The target is a phosphoesterase from Candidatus Falkowbacteria.

Target sequence: MLVAIISDIHDNLLNLTKCLDWCKDHKIKEMICCGDVCDADTLKFLANNFAGKIYLVEGNGETFSETDLKTLKNIKYYGLAGNKKIGGLNLGFCHQHKDIKKITNIGSQALDFIFFGHSHKPWLEKQGPTFLANPGNISGTFFQATFAVLETDYKKLDLKILAHL

Starting minibinder sequence: QSSEAYDEFLLFVWRVQVRNLDRYSLEALDEVRKAREEYLERAESDEEREAIEQIYESFRREWLRAYRRQVAEEEEEQ

Predicted complex (target, then binder):
Amino acid sequence: MLVAIISDIHDNLLNLTKCLDWCKDHKIKEMICCGDVCDADTLKFLANNFAGKIYLVEGNGETFSETDLKTLKNIKYYGLAGNKKIGGLNLGFCHQHKDIKKITNIGSQALDFIFFGHSHKPWLEKQGPTFLANPGNISGTFFQATFAVLETDYKKLDLKILAHL
Amino acid sequence: QSSEAYDEFLLFVWRVQVRNLDRYSLEALDEVRKAREEYLERAESDEEREAIEQIYESFRREWLRAYRRQVAEEEEEQ
Repeated sequence: MLVAIISDIHDNLLNLTKCLDWCKDHKIKEMICCGDVCDADTLKFLANNFAGKIYLVEGNGETFSETDLKTLKNIKYYGLAGNKKIGGLNLGFCHQHKDIKKITNIGSQALDFIFFGHSHKPWLEKQGPTFLANPGNISGTFFQATFAVLETDYKKLDLKILAHL
Repeated sequence: QSSEAYDEFLLFVWRVQVRNLDRYSLEALDEVRKAREEYLERAESDEEREAIEQIYESFRREWLRAYRRQVAEEEEEQ
């Protein structure tokens, strides 16, 4: 199955719309958001325009509240770090690279992927059995606007440049 | 598209990473270095050239870090 991996939206609704339209066209029903959404209006826009489940961690620039989260039924909020089994893969996620160790302390030793954000830089590497990846940023700041798509059946992570969609 | 060279270099770097996730090699680092020269020639602005340089320097730094970690792990296993 396909899982969308996004991060660092920073309230860029135009770019977020491009990502969400692509997700709709490809019938994606699972999304990991590595944080920096940031405001309540952006959070609501994300949730209301994605037909599937969103697994969200806290970034460093969030301005939405717990009250905002309670009204959004398709968001599961993990705070600083989370994990979830999706499509047979054990997936970890956090916002800052330094918090990856918190995933290891909470989740399974057999994580297939760990996703993070914060630097806005698309990145992919392997540490032992685990792939560490940053999908880049939706906002289009510092680096070109991107997100990633995980194909769980083949363990394939593709980078999507929003300007090419 | 005003940043075509930059976009293509970003995808090139990502694809090198995907192809080499089981092993960090100096050969792959050199492949990206050579590609950088080609994409710098294709760039149409100083801003685009600077963006390409930022991608390369980030890649080089992180790739060398991963390579050194890999070498250290291989030596411990021997």

All structures and outcomes here are computed predictions, not measurements, and real binding may differ.

Q: Binder Asp7 hydrogen-bonds to target Gln144 and His164, while binder Leu21, in a loop, rests against target Leu124, Glu125 and Phe131. What does p.Asp7Tyr + p.Leu21Ile do?

A: Predicted binding is reduced, so the starting design remains the baseline. The variant has no reliable placement on the target. Losing the aspartate's hydrogen bonds may matter, but the two substitutions cannot be separated here.

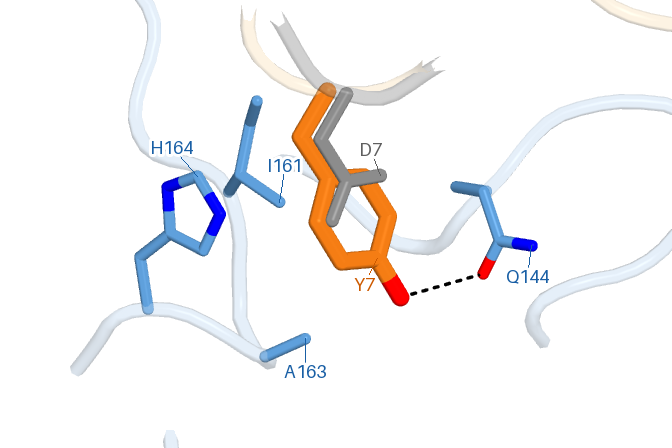
Binder p.Asp7Tyr, with the old side chain gray, the new one orange, and target Gln144, Ile161, Ala163 and His164 blue. These views use one predicted model apiece and draw its polar contacts as dashes; the text goes by what most predictions agree on, which may be fewer bonds.

Q: In the binder's first helix, Tyr6 hydrogen-bonds to the backbone of target Gln144, and Val18 grazes target Leu124 and Leu157. How does p.Tyr6Leu + p.Val18Ile + p.Leu21Phe fare?

A: It gives a predicted loss, and its contacts are uncertain. The larger side chains at 18 and 21 might crowd each other near target Leu124.

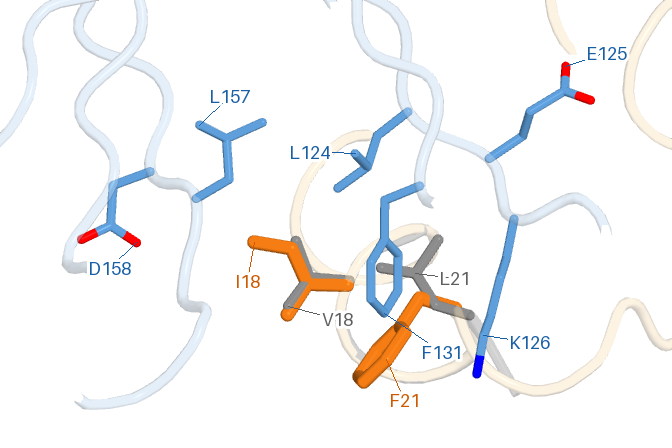
Binder p.Leu21Phe + p.Val18Ile, overlaid on the baseline pose near target Leu124, Phe131 and Leu157.

Q: What if p.Tyr6Phe + p.Leu21Arg alters the binder's contact with target Gln144 and replaces the leucine beside target Phe131?

A: Predicted binding is reduced, with no dependable bound arrangement. A charged arginine plausibly suits the greasy target Leu124 and Phe131 poorly, though the missing tyrosine hydroxyl could contribute.

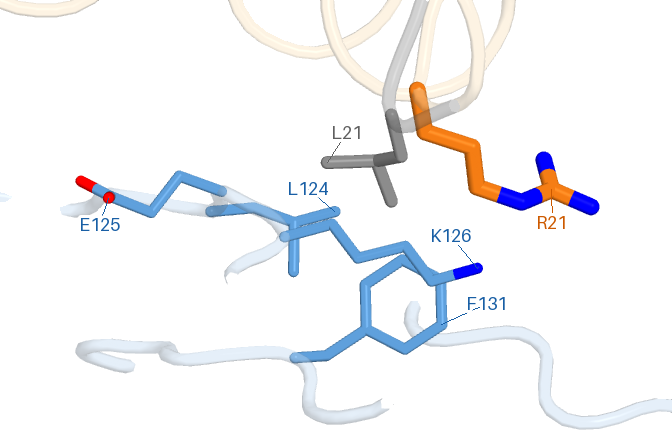
Binder p.Leu21Arg with target Leu124, Glu125, Lys126 and Phe131.

Q: Glu62, in the binder's third helix, lies against target Trp123 and near the like-charged target Glu125. What follows from p.Val18Ile + p.Leu21Gln + p.Glu62Gly?

A: A predicted loss follows, and the interface is unresolved. Glutamine makes a hydrophobic contact polar, and glycine tends to loosen helices, so either could be responsible.

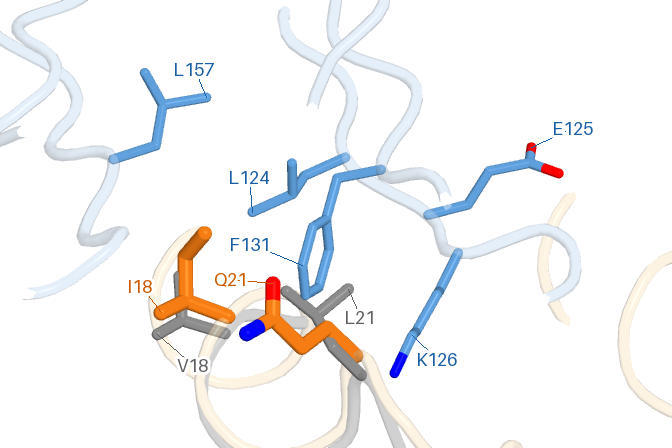
Binder p.Leu21Gln + p.Val18Ile, overlaid on the baseline pose near target Leu124, Phe131 and Leu157.

Q: Binder Ser58 touches target Lys121, and binder Leu21 has target Glu125 among its neighbors. How does p.Leu21Glu + p.Ser58Val compare with the baseline?

A: Its predicted binding is reduced. No trustworthy structure emerges, but an acid at 21 would probably repel target Glu125 and fit badly against the nonpolar residues nearby.

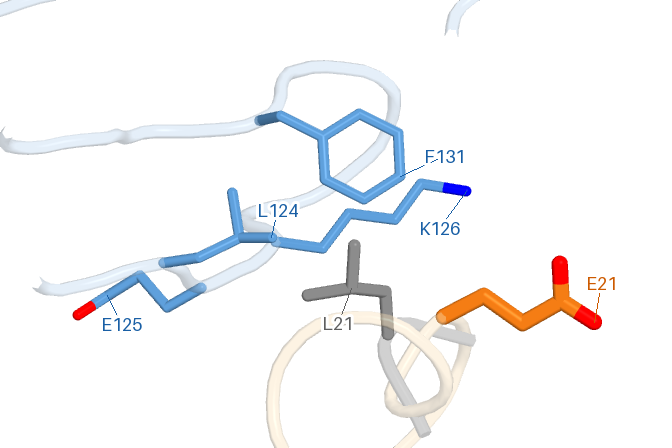
Binder p.Leu21Glu beside target Leu124, Glu125, Lys126 and Phe131.

Q: Binder Gln17 hydrogen-bonds to the backbone of target Leu124 and, like binder Glu62, touches target Trp123. Binder Asp7 meets target Gln144, Ile161 and His164. What comes of p.Asp7Ile + p.Gln17Arg + p.Glu62Asp?

A: The result is a predicted loss, without a clear docking position. Isoleucine cannot make the side-chain hydrogen bonds of Asp7, which is one possible cause among several.

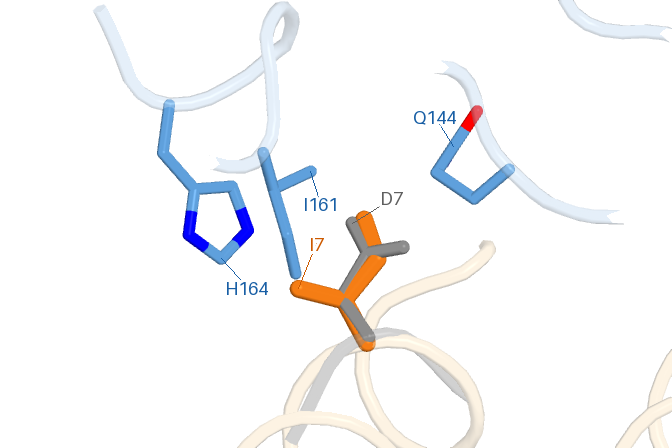
Binder p.Asp7Ile, overlaid on the baseline pose with target Gln144, Ile161 and His164.

Q: Binder Arg69 forms a salt bridge with target Glu125, close to where binder Gln17 meets target Trp123. What is the effect of p.Gln17Glu + p.Arg69Gln?

A: Predicted binding is reduced, and the new contacts cannot be read reliably. Both substitutions make the binder more negative, which is likely unfavorable near target Glu125.

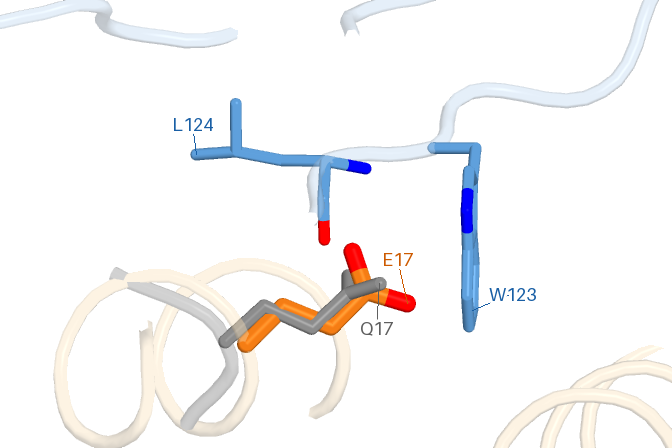
Binder p.Gln17Glu next to target Trp123 and Leu124.

Q: Binder Leu11 leans on target Ile161, as binder Glu62 does on target Trp123. What happens with p.Leu11Tyr + p.Glu62Pro?

A: There is a predicted loss, with the binder's placement in doubt. Proline may disrupt the third helix, and tyrosine may be too bulky at 11.

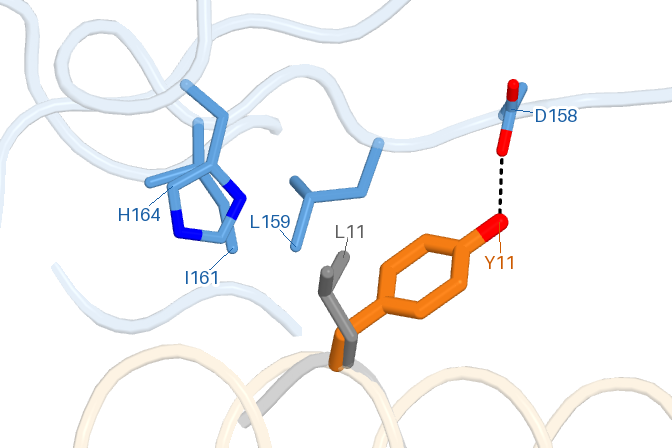
Binder p.Leu11Tyr with target Asp158, Leu159, Ile161 and His164.

Q: Binder Tyr6 and Gln17 hydrogen-bond to the target backbone at Gln144 and Leu124, respectively. Where does p.Tyr6Arg + p.Gln17Met lead?

A: Predicted binding is improved, and this variant becomes the baseline. Arg6 stays against target Gln144, and Met17 lies on target Trp123 without the former hydrogen bond. Elsewhere, binder Leu10 leaves target Ile161, and binder Glu62 is no longer close to target Glu125. Flexible, nonpolar methionine may suit the tryptophan ring, and eased repulsion may help, but neither substitution can be credited alone.

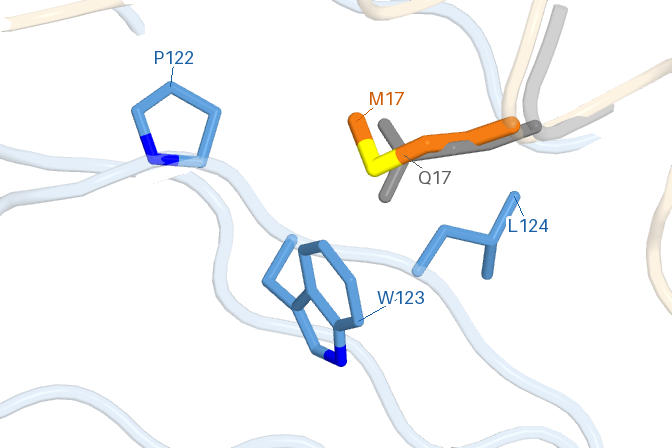
Binder p.Gln17Met beside target Pro122, Trp123 and Leu124.

Q: In this baseline, target Lys121 forms a hydrogen bond with binder Ser58 and a salt bridge with binder Glu62. What does p.Ser58Asn + p.Glu62Tyr bring?

A: It brings a predicted loss. Both new residues touch target Trp123, and Tyr62 also reaches target Glu125 and hydrogen-bonds to the backbone of target Lys126. These contacts apparently fail to compensate for releasing target Lys121 and for binder Leu21 slipping off target Leu124 and Glu125.

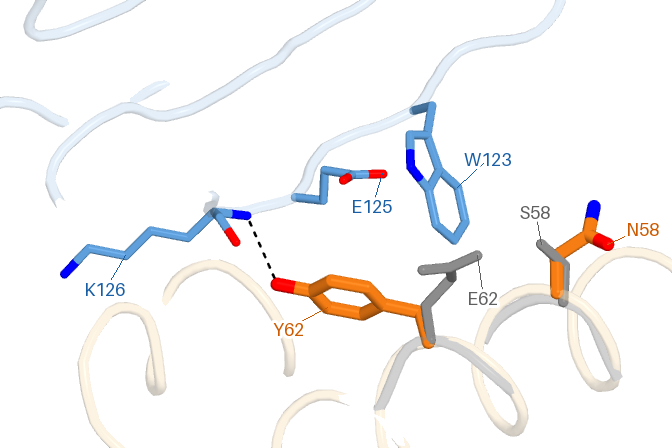
Binder p.Glu62Tyr + p.Ser58Asn near target Trp123, Glu125 and Lys126, with the old binder overlaid on the new pose.

Q: Binder Leu10 nestles among target Pro122, Gln144 and Leu159, while binder Gln54 only brushes target Phe142 and Phe143. How does p.Leu10Arg + p.Gln54Phe turn out?

A: Predicted binding is greatly reduced, and no convincing complex forms. Forcing a charge into the largely nonpolar site around position 10 is the likeliest cause, although Phe54 may share the blame.

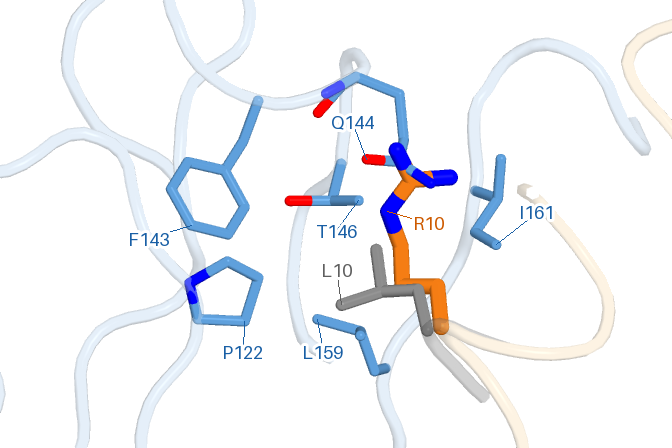
Binder p.Leu10Arg, overlaid on the baseline pose among target Pro122, Phe143, Gln144 and Leu159.

Q: In the binder's loop, Leu21 covers target Leu124, Glu125 and Phe131, and Tyr24 hydrogen-bonds to the backbone of target Lys126. What about p.Leu21Ile + p.Tyr24Ala?

A: A large predicted gain makes this the new baseline. Ile21 keeps the leucine's partners and adds target Lys126, while Ala24 makes no lasting contact. Branched isoleucine and the removal of a bulky ring may together let the loop settle better. Ile21 also appeared in the first variant, so that loss may reflect p.Asp7Tyr or the different surrounding sequence.

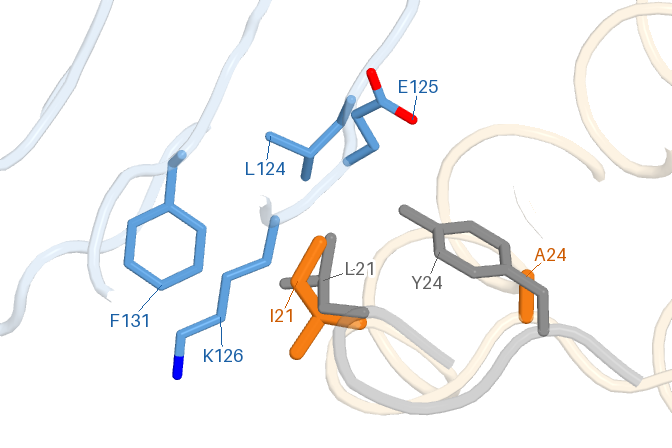
Binder p.Leu21Ile + p.Tyr24Ala with target Leu124, Glu125, Lys126 and Phe131.

Q: Binder Arg6 contacts target Gln144, binder Gln54 now rests on target Phe143, and binder Ala66 just reaches target Glu125. What results from p.Arg6Tyr + p.Gln54Ser + p.Ala66Ile?

A: Predicted binding is reduced. Tyr6 hydrogen-bonds to the backbone of target Gln144, while binder Ile66 and Arg65 both engage target Glu125. However, Ser54 scarcely reaches target Phe143, and binder Leu10 loses target Gln144. The lost packing may outweigh the additions.

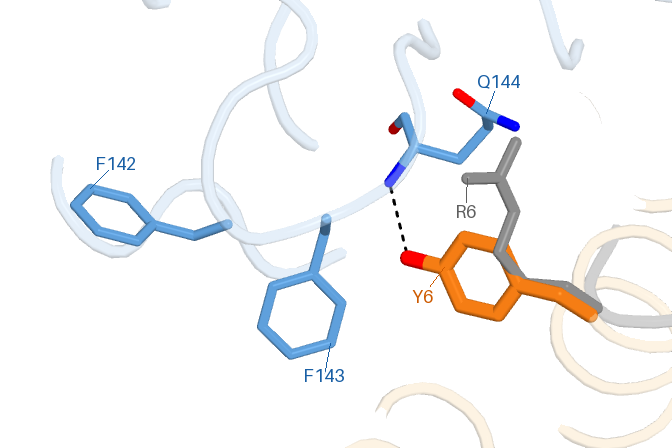
Binder p.Arg6Tyr near target Phe142, Phe143 and Gln144.

Q: Binder Asp22 forms a salt bridge with target Lys126, Asp30 in the binder's second helix has no consistent target partner, and binder Ala66 skims target Glu125. How does p.Asp22Glu + p.Asp30Glu + p.Ala66Val perform?

A: Predicted binding is greatly improved, and all three substitutions enter the baseline. Glu22 keeps the salt bridge, Glu30 still has no regular partner, and Val66 sits against target Glu125. Binder Arg65 gains a salt bridge to that glutamate, and binder Arg69 hydrogen-bonds to the backbone of target Lys126. A better-seated third helix could explain the gain, though no substitution is isolated.

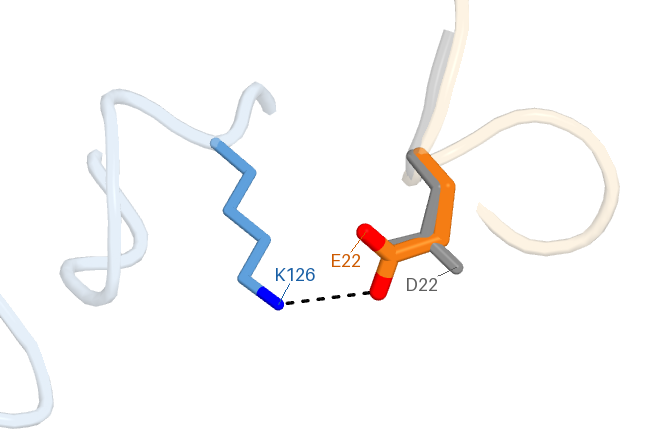
Binder p.Asp22Glu with target Lys126.

Q: With binder Leu11 against target Ile161 and binder Val66 against target Glu125, what does p.Leu11Gly + p.Val66Ile do?

A: It produces a predicted loss. Gly11 hardly meets target Ile161, although binder Leu10 now does. Ile66 adds target Trp123, but binder Arg69 loses its contacts with target Lys126 and Gln127. Glycine probably costs packing and helix stability, and the larger isoleucine may disturb Arg69.

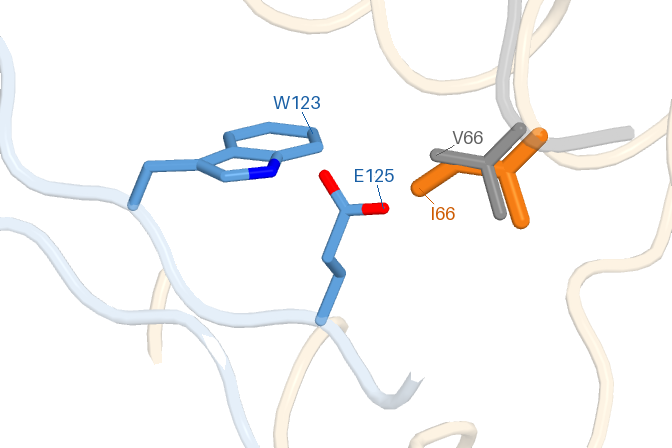
Binder p.Val66Ile beside target Trp123 and Glu125.

Q: Binder Gln54 hydrogen-bonds to the backbone of target Phe142 and lies on target Phe143, while binder Arg65 pairs with target Glu125. What is the outcome of p.Gln54Asp + p.Arg65Lys?

A: Predicted binding is essentially unchanged, and the baseline is kept. Asp54 only grazes target Phe143, and Lys65 has no persistent partner. Binder Val66 also leaves target Glu125, and binder Arg69 loses its hydrogen bond to target Lys126. The contacts do not explain why this costs so little.

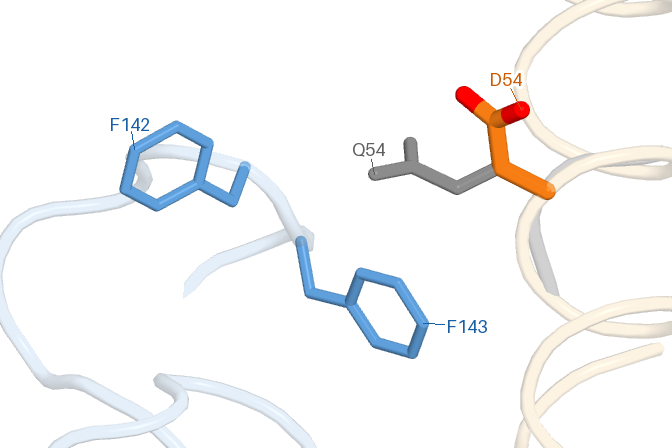
Binder p.Gln54Asp with target Phe142 and Phe143.

The best design overall carries p.Tyr6Arg + p.Gln17Met + p.Leu21Ile + p.Asp22Glu + p.Tyr24Ala + p.Asp30Glu + p.Ala66Val. Its interface is confidently modelled, with a large predicted gain over the start.

Final sequence: QSSEARDEFLLFVWRVMVRNIERASLEALEEVRKAREEYLERAESDEEREAIEQIYESFRREWLRVYRRQVAEEEEEQ

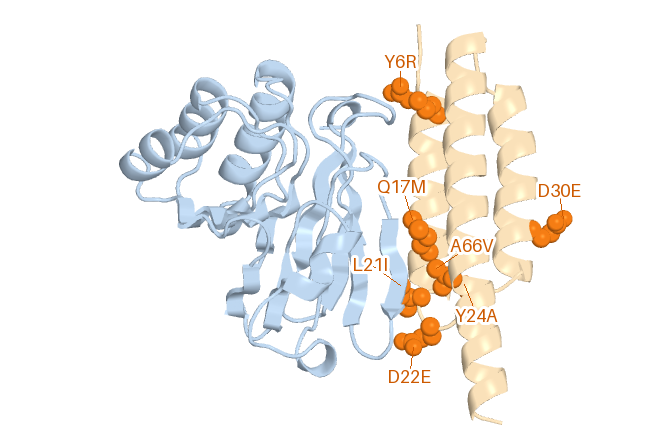
The whole final complex, with the target pale blue, the binder pale orange and the side chains that differ from the start as orange spheres.

Against this target, the predictions favor a nonpolar face on the binder's first helix: Leu10 on target Pro122 and Leu159, Leu11 on target Ile161, and Met17 on target Trp123. Binder Trp14, never varied, spans target Pro122 to Leu124 and hydrogen-bonds to the backbone of target Leu157. In the binder's loop, they favor isoleucine at 21 paired with a small residue at 24, and an acid at 22 facing target Lys126.

Polar contacts surround this core. Binder Asp7 hydrogen-bonds to target Gln144 and His164, with binder Arg6 alongside, and binder Arg69 and a compact Val66 meet target Glu125. Binder positions 54 and 65 appear more tolerant.

Since the substitutions always came in groups, the cautions are inferences. The predictions disfavor a charge at binder position 10, polar or aromatic residues at 21, bulky replacements for Asp7, tyrosine or glycine at 11, and replacing Glu62 or Arg69.